Redesigning a minibinder for a SecDF P1 head subdomain protein

The target is a SecDF P1 head subdomain domain-containing protein from Bacteroidales.

Target sequence: MKLRPVIISILTIPLCGCSSHHKVAGWYPIASDTENTIIGESLVTIKDFEKVVLTTDTFTIDGKTVCQTLIQGKIKADRINDFADATEMMIGQRLGFVFNDSVIMAPQVNARIESGSFQIISPDTTLLRNIYNSINQEIKNN

Starting binder, the first template: QTVDFENSDDDAKKEYLIKRLQRFQINDEEEKEKVKKAVEKFFELYREKNGKVDLKELLIEMRMGSINPYELLKKVVKELQ

This is the structural model for those sequences.
């Protein structure tokens, strides 16, 4: 990865921090463009998550072993139907998980998600651990 | 647990997929049974249509492009019917 800290320290701050809108981590609608533009309000955020588990899958495909780390999550019972209704309305559109204002993944919605269960996938296992820890801190603080 | 999908029999492939998808049904034994039945139906239909079961495309889509892999399996089962 070419790392470029676009925002350096100093800057910061003739603008008060509140002039920047930082999005709460969660699932957001994403445009059908190549830039992963966030185009609306979240369907659910980490404040709506009941539980997350960091886990690893291992399988072999094309003679090659793949080890994939992922987050499995479940939405709080009282928001499951909201998420199901929203994902149904979004079939064919993209829904992205946003963390620290970055789109981590943005798959197309293929079907209504009735269970309130989801996964977060990234090749960056350090990022997944940071996301996992952040979600658990939010759950603990509720 | 590792499964070699090119060299494993269908029972090993089925067991892996059932366990993988059941993890998403946290605290819901009824949904876990629905997962098992959906995987069994997928293997039945896929074998009838193609002669042998090949999970490669499904696993790629579950890994790369789904919010909930069980809902993806349900879509695929409908398409095979």
């Amino acid at each position: 990865m070419k790392l470029r800290p676009v925002i350096i320290s100093i800057l910061t701050i003739p603008l008060c921090g509140c002039s920047s809108h930082h999005k709460v981590a969660g699932w957001y609608p994403i445009a059908s463009d190549t830039e992963n533009t966030i185009i609306g309000e979240s369907l659910v955020t980490i404040k709506d998550f009941e539980k997350v588990v960091l886990t690893t899958d291992t399988f072999t495909i094309d003679g090659k072993t793949v080890c994939q780390t992922l987050i499995q999550g479940k939405i709080k019972a009282d928001r499951i139907n909201d998420f199901a209704d929203a994902t149904e309305m979004m079939i064919g559109q993209r829904l992205g998980f946003v963390f620290n204002d970055s789109v981590i993944m943005a798959p197309q919605v293929n079907a209504r998600i009735e269970s309130g269960s989801f996964q977060i996938i990234s090749p960056d296992t350090t990022l997944l651990r940071n996301i996992y820890n952040s979600i658990n801190q939010e759950i603990k603080n509720n | 647990q590792t499964v070699d999908f090119e060299n494993s029999d269908d029972d090993a492939k089925k067991e892996y997929l059932i366990k993988r998808l059941q993890r998403f049904q946290i605290n819901d034994e009824e949904e876990k049974e629905k997962v098992k039945k959906a995987v069994e139906k997928f293997f039945e239909l896929y074998r009838e249509k193609n002669g042998k079961v090949d999970l490669k495309e499904l696993l790629i889509e579950m890994r790369m492009g789904s919010i909930n892999p069980y809902e993806l399996l349900k879509k695929v089962v409908k398409e095979l019917q």

All structures and effects here come from comparing computed interfaces, not from measurement.

1. The first substitution is N68S, in the binder loop before helix 4. N68 rests against target I113 and hydrogen bonds to target S115 and the S117 backbone. Predicted binding with N68S holds, and the template is unchanged. Serine keeps the I113 and S117 contacts but loses S115, while binder E71 picks up hydrogen bonds to S115 and the target E114 backbone. That handover may offset what the shorter side chain gives up.

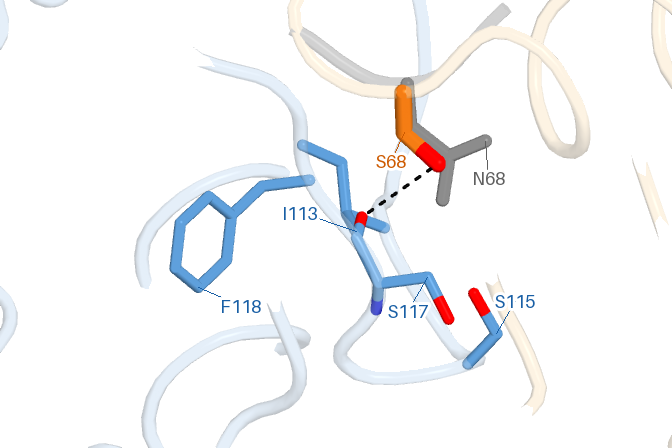
Binder substitution N68S, with the old side chain in gray, the new one in orange, and target I113, S115, S117 and F118 in blue. These views use one predicted model apiece and draw its polar contacts as dashes; the text follows the consensus of the predictions, so the two can differ.

2. R23F replaces an arginine in binder helix 1 that forms a salt bridge with target D57. Benchmarked against the template, the variant ranks about equally for predicted binding and is not kept. The phenylalanine lies against target Q72 instead, so new packing may roughly repay the lost charge pair.

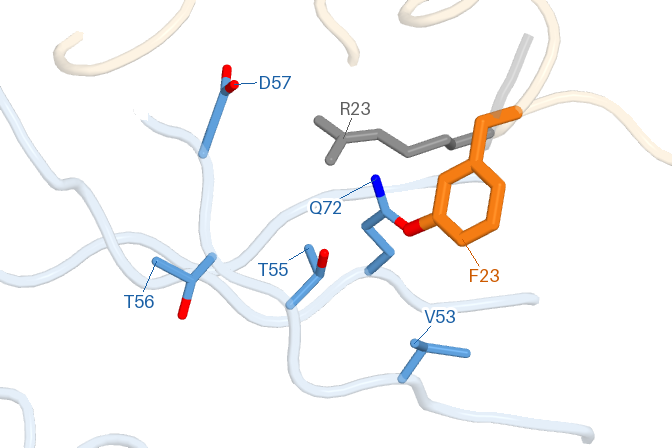
R23F beside target V53, T55, D57 and Q72.

3. This step combines K56E, R63K and I67L. In binder helix 3, K56 pairs with target D62, and R63 lies against target F59 and Q68. Binder loop residue I67 sits among target W27, L95, P107 and I113. In terms of predicted binding, the trio is a step backward from the template. Lysine and leucine keep much the same partners, but E56 loses the salt bridge. Putting an acid near D62 is a plausible cause, though the three effects cannot be separated.

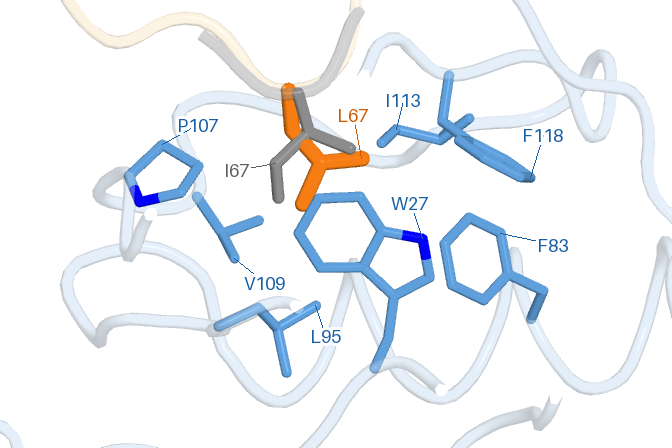
I67L among target W27, L95, P107 and I113.

4. Q1S changes the binder's first residue, which only grazes target T58. Modelled binding stays about level, and the template keeps Q1. Serine is just as loosely engaged, suggesting that neither side chain contributes much.

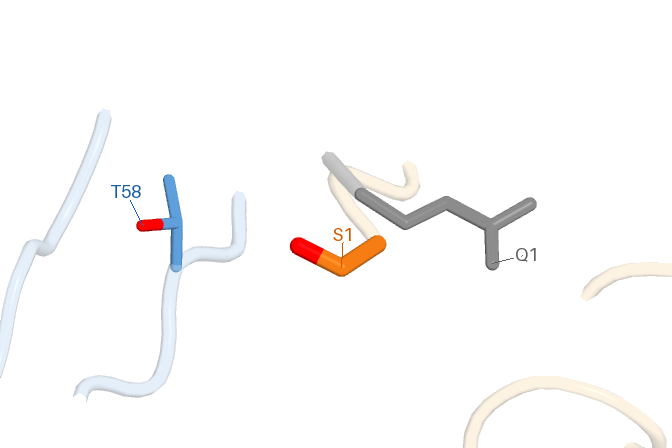
Q1S next to target T58.

5. F24S, P69I and L72A come together. F24, in binder helix 1, nestles against target Q72, F118 and Q119. In binder helix 4, P69 meets target Q119 and L72 brushes target N110. Against the template, the variant ranks far lower for predicted binding. It cannot be placed reliably on the target, so its new contacts are unknown. Losing the aromatic ring could remove an anchor, and replacing proline could loosen the start of helix 4, but neither change is tested alone.

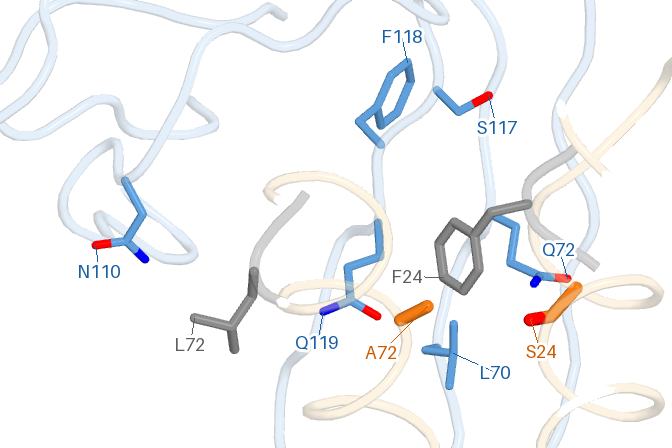
F24S and L72A laid onto the earlier design's pose, with target Q72, N110, F118 and Q119.

6. Q25A trims a binder loop residue just after helix 1 that makes only glancing contact with target S115. For predicted binding, this is an improvement, and the variant becomes the template. Alanine hardly engages S115 either, but its neighbors adjust. Binder R23 gains a hydrogen bond to target Q72, and binder F24 settles against target S117 while its backbone bond moves from S117 to S115. The benefit is probably indirect, through how the end of the helix sits.

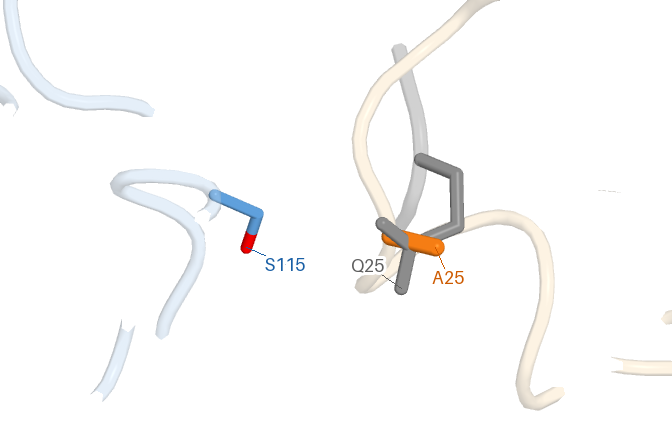
Q25A near target S115, with the old binder laid onto the new pose.

7. Next are F5W, E6D and M62H. In the binder's N-terminal loop, F5 lies against target F59 and I61, and E6 bonds to the target D62 backbone. Binder M62, in helix 3, bonds through its own backbone to target Q119. Predicted binding with this set worsens. All those interactions survive, and D6 still sits near the like-charged D62. Hydrogen bonds elsewhere are both gained and lost, so the contacts identify no clear culprit.

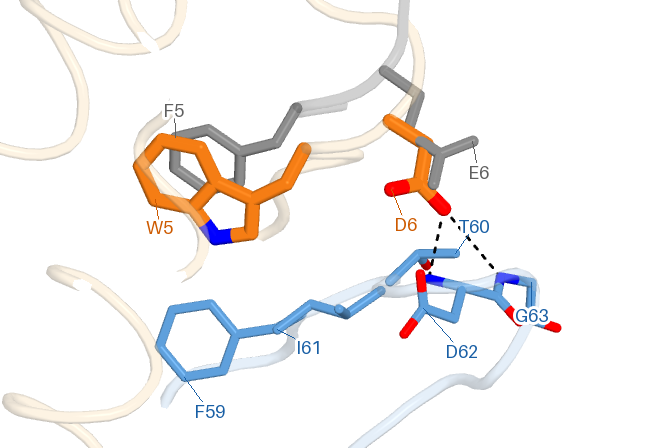
E6D and F5W along target F59, T60, I61, D62 and G63.

8. E71D shortens an acidic side chain in binder helix 4 that leans on target I113. Compared with the template, the variant ranks lower for computed binding. Aspartate still reaches I113, but the binder's distant D4 and F5 lose contacts with target T60, and binder R23 loses its bond to target Q72. A small shift of the whole binder may be responsible.

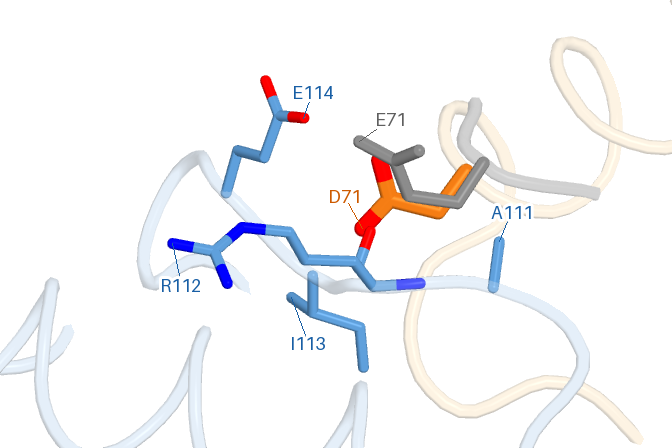
E71D beside target A111, R112, I113 and E114.

9. This step makes Q1K, F5Y and S66V, all in binder loops. Q1 skims target T58, F5 contacts target F59 and I61 and pairs backbones with T60, and S66 hydrogen bonds to target Q119. In predicted binding, the combination loses ground to the template. Tyrosine gives up the F59 contact and the backbone pairing, while valine, lacking a hydroxyl, holds Q119 only through its backbone. Either loss could matter, whereas K1 remains peripheral.

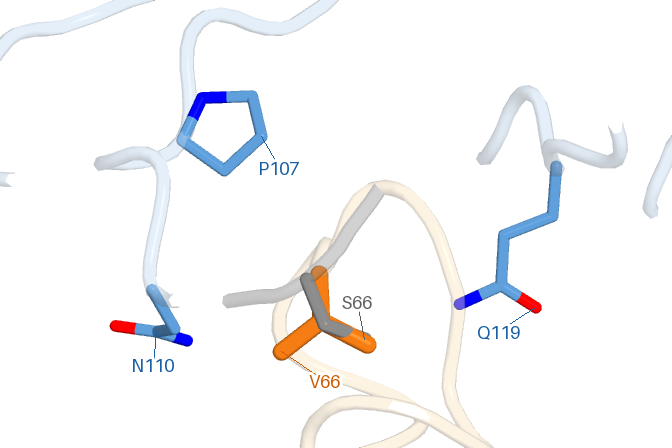
S66V with target P107, N110 and Q119.

10. E71N puts a neutral amide in place of the binder glutamate beside target I113. Binding is predicted to weaken. Asparagine keeps that contact and adds hydrogen bonds to the backbone of target A111 and R112, yet binder D4 and F5 lose contacts with target T60, as in step 8. Both shorter side chains may favor a pose that is less comfortable for the binder's N-terminal loop.

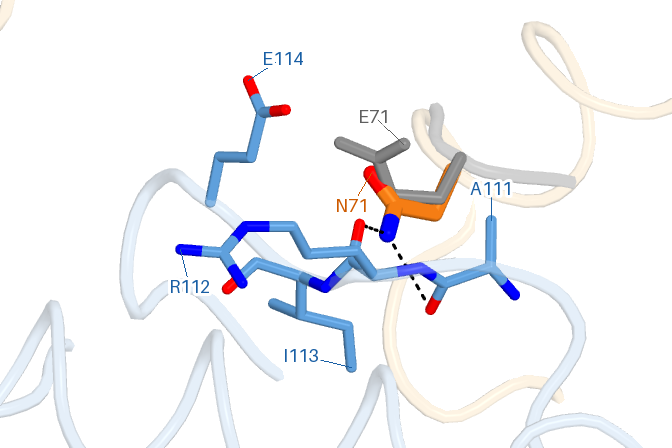
E71N beside target A111, R112, I113 and E114.

11. F5M, on its own, replaces the binder ring that lies against target F59 and I61. Benchmarked against the template, the variant ranks lower for predicted binding. Methionine preserves the backbone pairing with target T60 but loses the packing on either side. Hydrophobicity alone seems insufficient here, and a flat, rigid ring probably covers this strand better than a flexible chain.

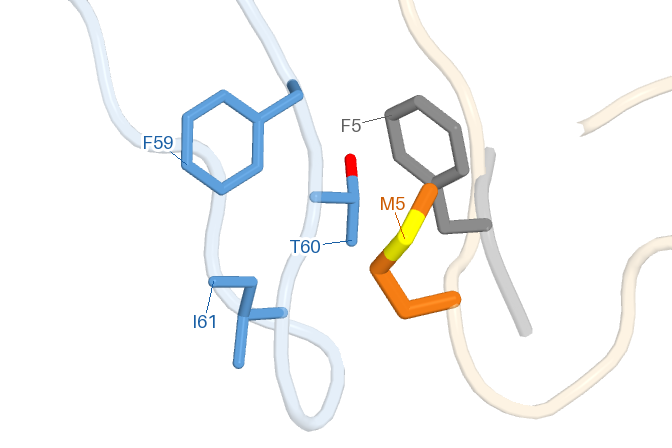
F5M against target F59, T60 and I61.

12. R63A removes most of a long, charged side chain in binder helix 3, which touches target F59 and Q68 and hydrogen bonds to the latter. In terms of predicted binding, this is a large improvement, and it joins Q25A in the template. Alanine still touches F59 and bonds to Q68 through its backbone. Binder V3 now reaches F59 too, and binder Y16 engages target D57, although binder E6 lets go of target D62. The arginine may have crowded this spot, keeping its neighbors from closing around the target strand.

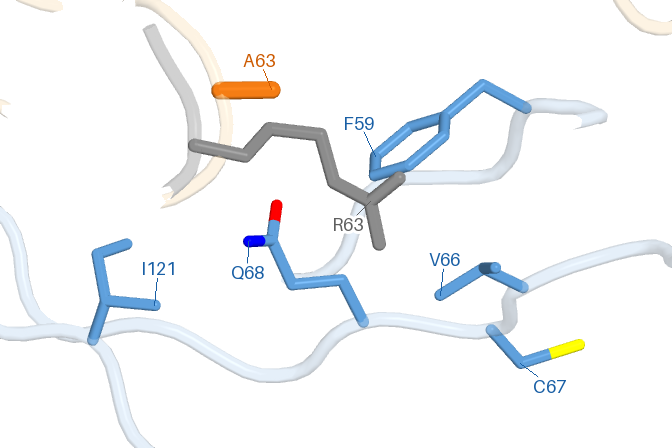
R63A with target F59, V66, C67, Q68 and I121.

13. M62W puts a bulky ring at the adjacent binder position, whose only steady contact is a backbone hydrogen bond to target Q119. Modelled binding worsens. Tryptophan keeps that bond and adds no contact of its own, while binder A63 parts from target F59 and binder E61 from target N110. The extra bulk may disturb how helix 3 is seated.

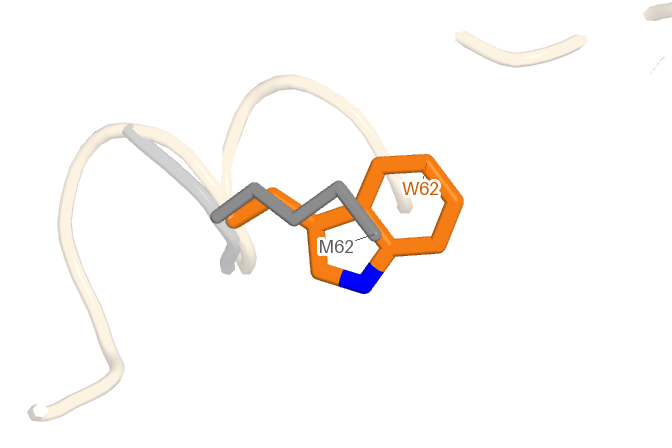
M62W, with no target residue close enough to be drawn.

14. I26L alters a binder loop residue at the fringe of target K51. Set against the template, the variant ranks about the same for predicted binding, so I26 stays. Leucine makes no lasting contact with the target, and there was probably little to lose.

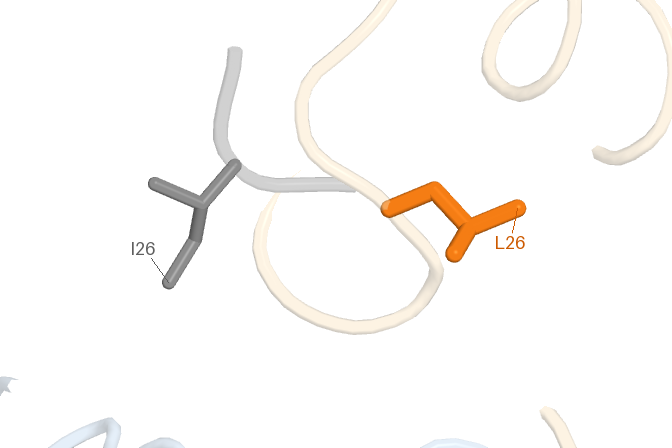
I26L, with the old binder laid onto the new pose and no target residue near enough to show.

15. E40K, N68S and E71D arrive together. E40, in binder helix 2, has no regular target partner. Binder N68 and E71 both touch target I113, and N68 also bonds to target S115 and S117. For predicted binding, the set is an advance, and all three enter the template. K40 makes no steady contact, S68 keeps I113 and the S117 backbone, and D71 hydrogen bonds to S115 and the backbone of target E114, despite that residue's like charge. On earlier templates N68S alone was neutral and E71D alone unfavorable, so serine may free S115 for aspartate. A contribution from E40K or the changed template cannot be excluded.

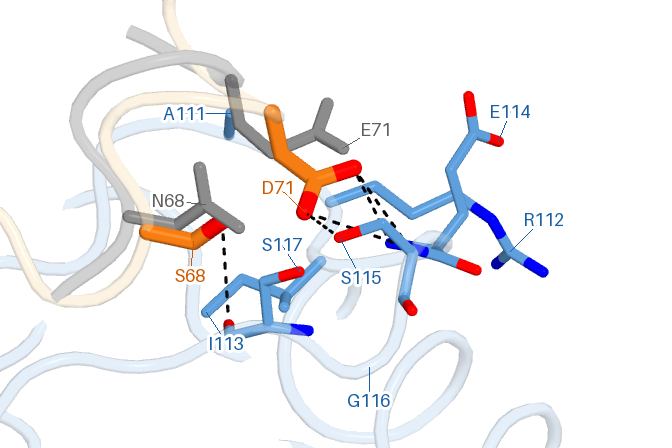
E71D and N68S along target I113, E114, S115 and S117.

16. Y16E replaces a tyrosine in binder helix 1 that lies against target D57 and F59 and hydrogen bonds to D57. Predicted binding declines. Glutamate finds no stable partner, and binder T2, V3 and F5 all come away from F59. The tyrosine probably helps organize this cluster, and an acid is a poor match for nearby D57.

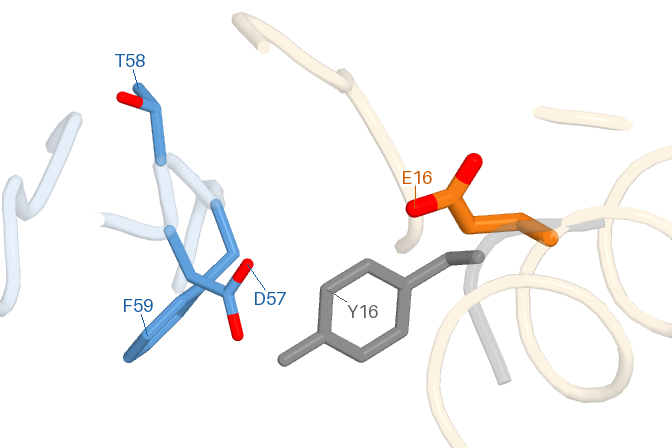
Y16E near target D57, T58 and F59.

17. This step combines V3A, F24H and L72I. Binder V3 touches target F59 and pairs backbones with T60, binder F24 meets target Q72, S117, F118 and Q119, and binder L72 rests on target N110. Relative to the template, the variant ranks far lower for predicted binding. I72 keeps its contact, but A3 disengages, histidine loses F118 and Q119, and binder F5 also leaves the target strand. Weakening two separate patches may explain the size of the drop, though no single substitution can be blamed.

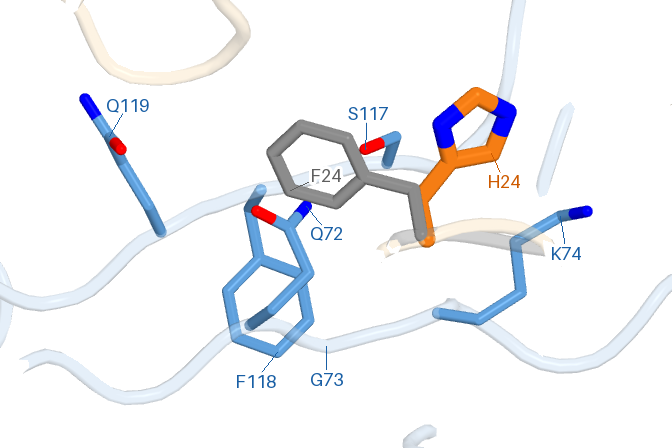
F24H with target Q72, S117, F118 and Q119.

18. T2Q lengthens a residue in the binder's N-terminal loop that touches target T58 and F59. In predicted binding it is neither a gain nor a loss, and the template keeps T2. Glutamine retains only T58, suggesting that this position's share of the F59 packing is dispensable.

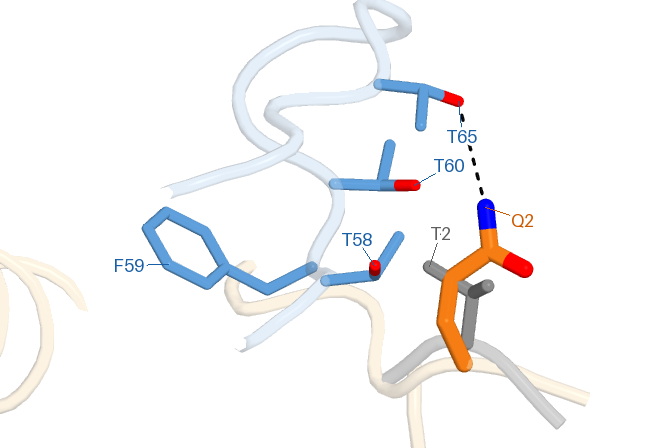
T2Q beside target T58, F59, T60 and T65.

The best design is the template from step 15, carrying Q25A, E40K, R63A, N68S and E71D. Its predicted binding is far better than the starting binder's, and its interface is modelled with confidence.

Final sequence: QTVDFENSDDDAKKEYLIKRLQRFAINDEEEKEKVKKAVKKFFELYREKNGKVDLKELLIEMAMGSISPYDLLKKVVKELQ

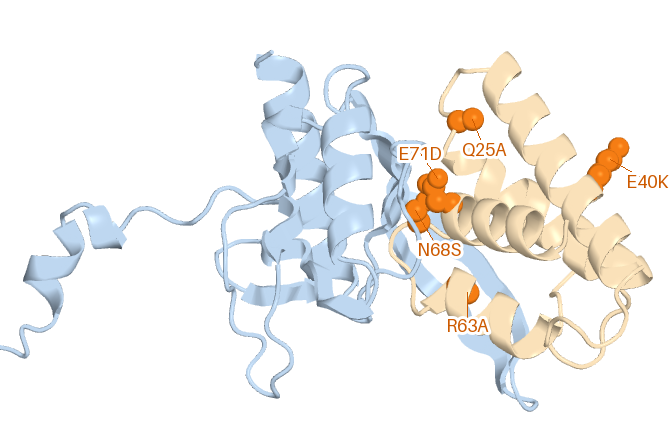
The whole final complex, with the target in pale blue, the binder in pale orange and the side chains that differ from the start as orange spheres.

Along the target strand from D57 to I61, the predictions favor close hydrophobic packing around F59, supported by backbone pairing with T60. On the binder, that means valine at 3, phenylalanine at 5, tyrosine at 16 and, most clearly, a small alanine at 63. Positive binder residues complement the nearby acids, with R20 and R23 facing target D57 and K56 facing target D62, although position 23 also tolerates phenylalanine.

Around target I113 to Q119, the favored design keeps binder F24 against F118, with alanine next to it at 25. Both of the largest predicted losses include a change to F24, always alongside other substitutions. Binder I67 covers the hydrophobic patch of target W27, L95, P107 and I113 while pairing backbones with Q119. Short polar side chains at binder 68 and 71, serine and aspartate, appear to suit the target's E114 to S117 stretch when introduced together.

The predictions argue against methionine at binder position 5, glutamate at 16, tryptophan at 62 and shortening 71 while N68 remains. With less certainty, they also discourage an acid at 56 and a smaller, more polar residue at 24.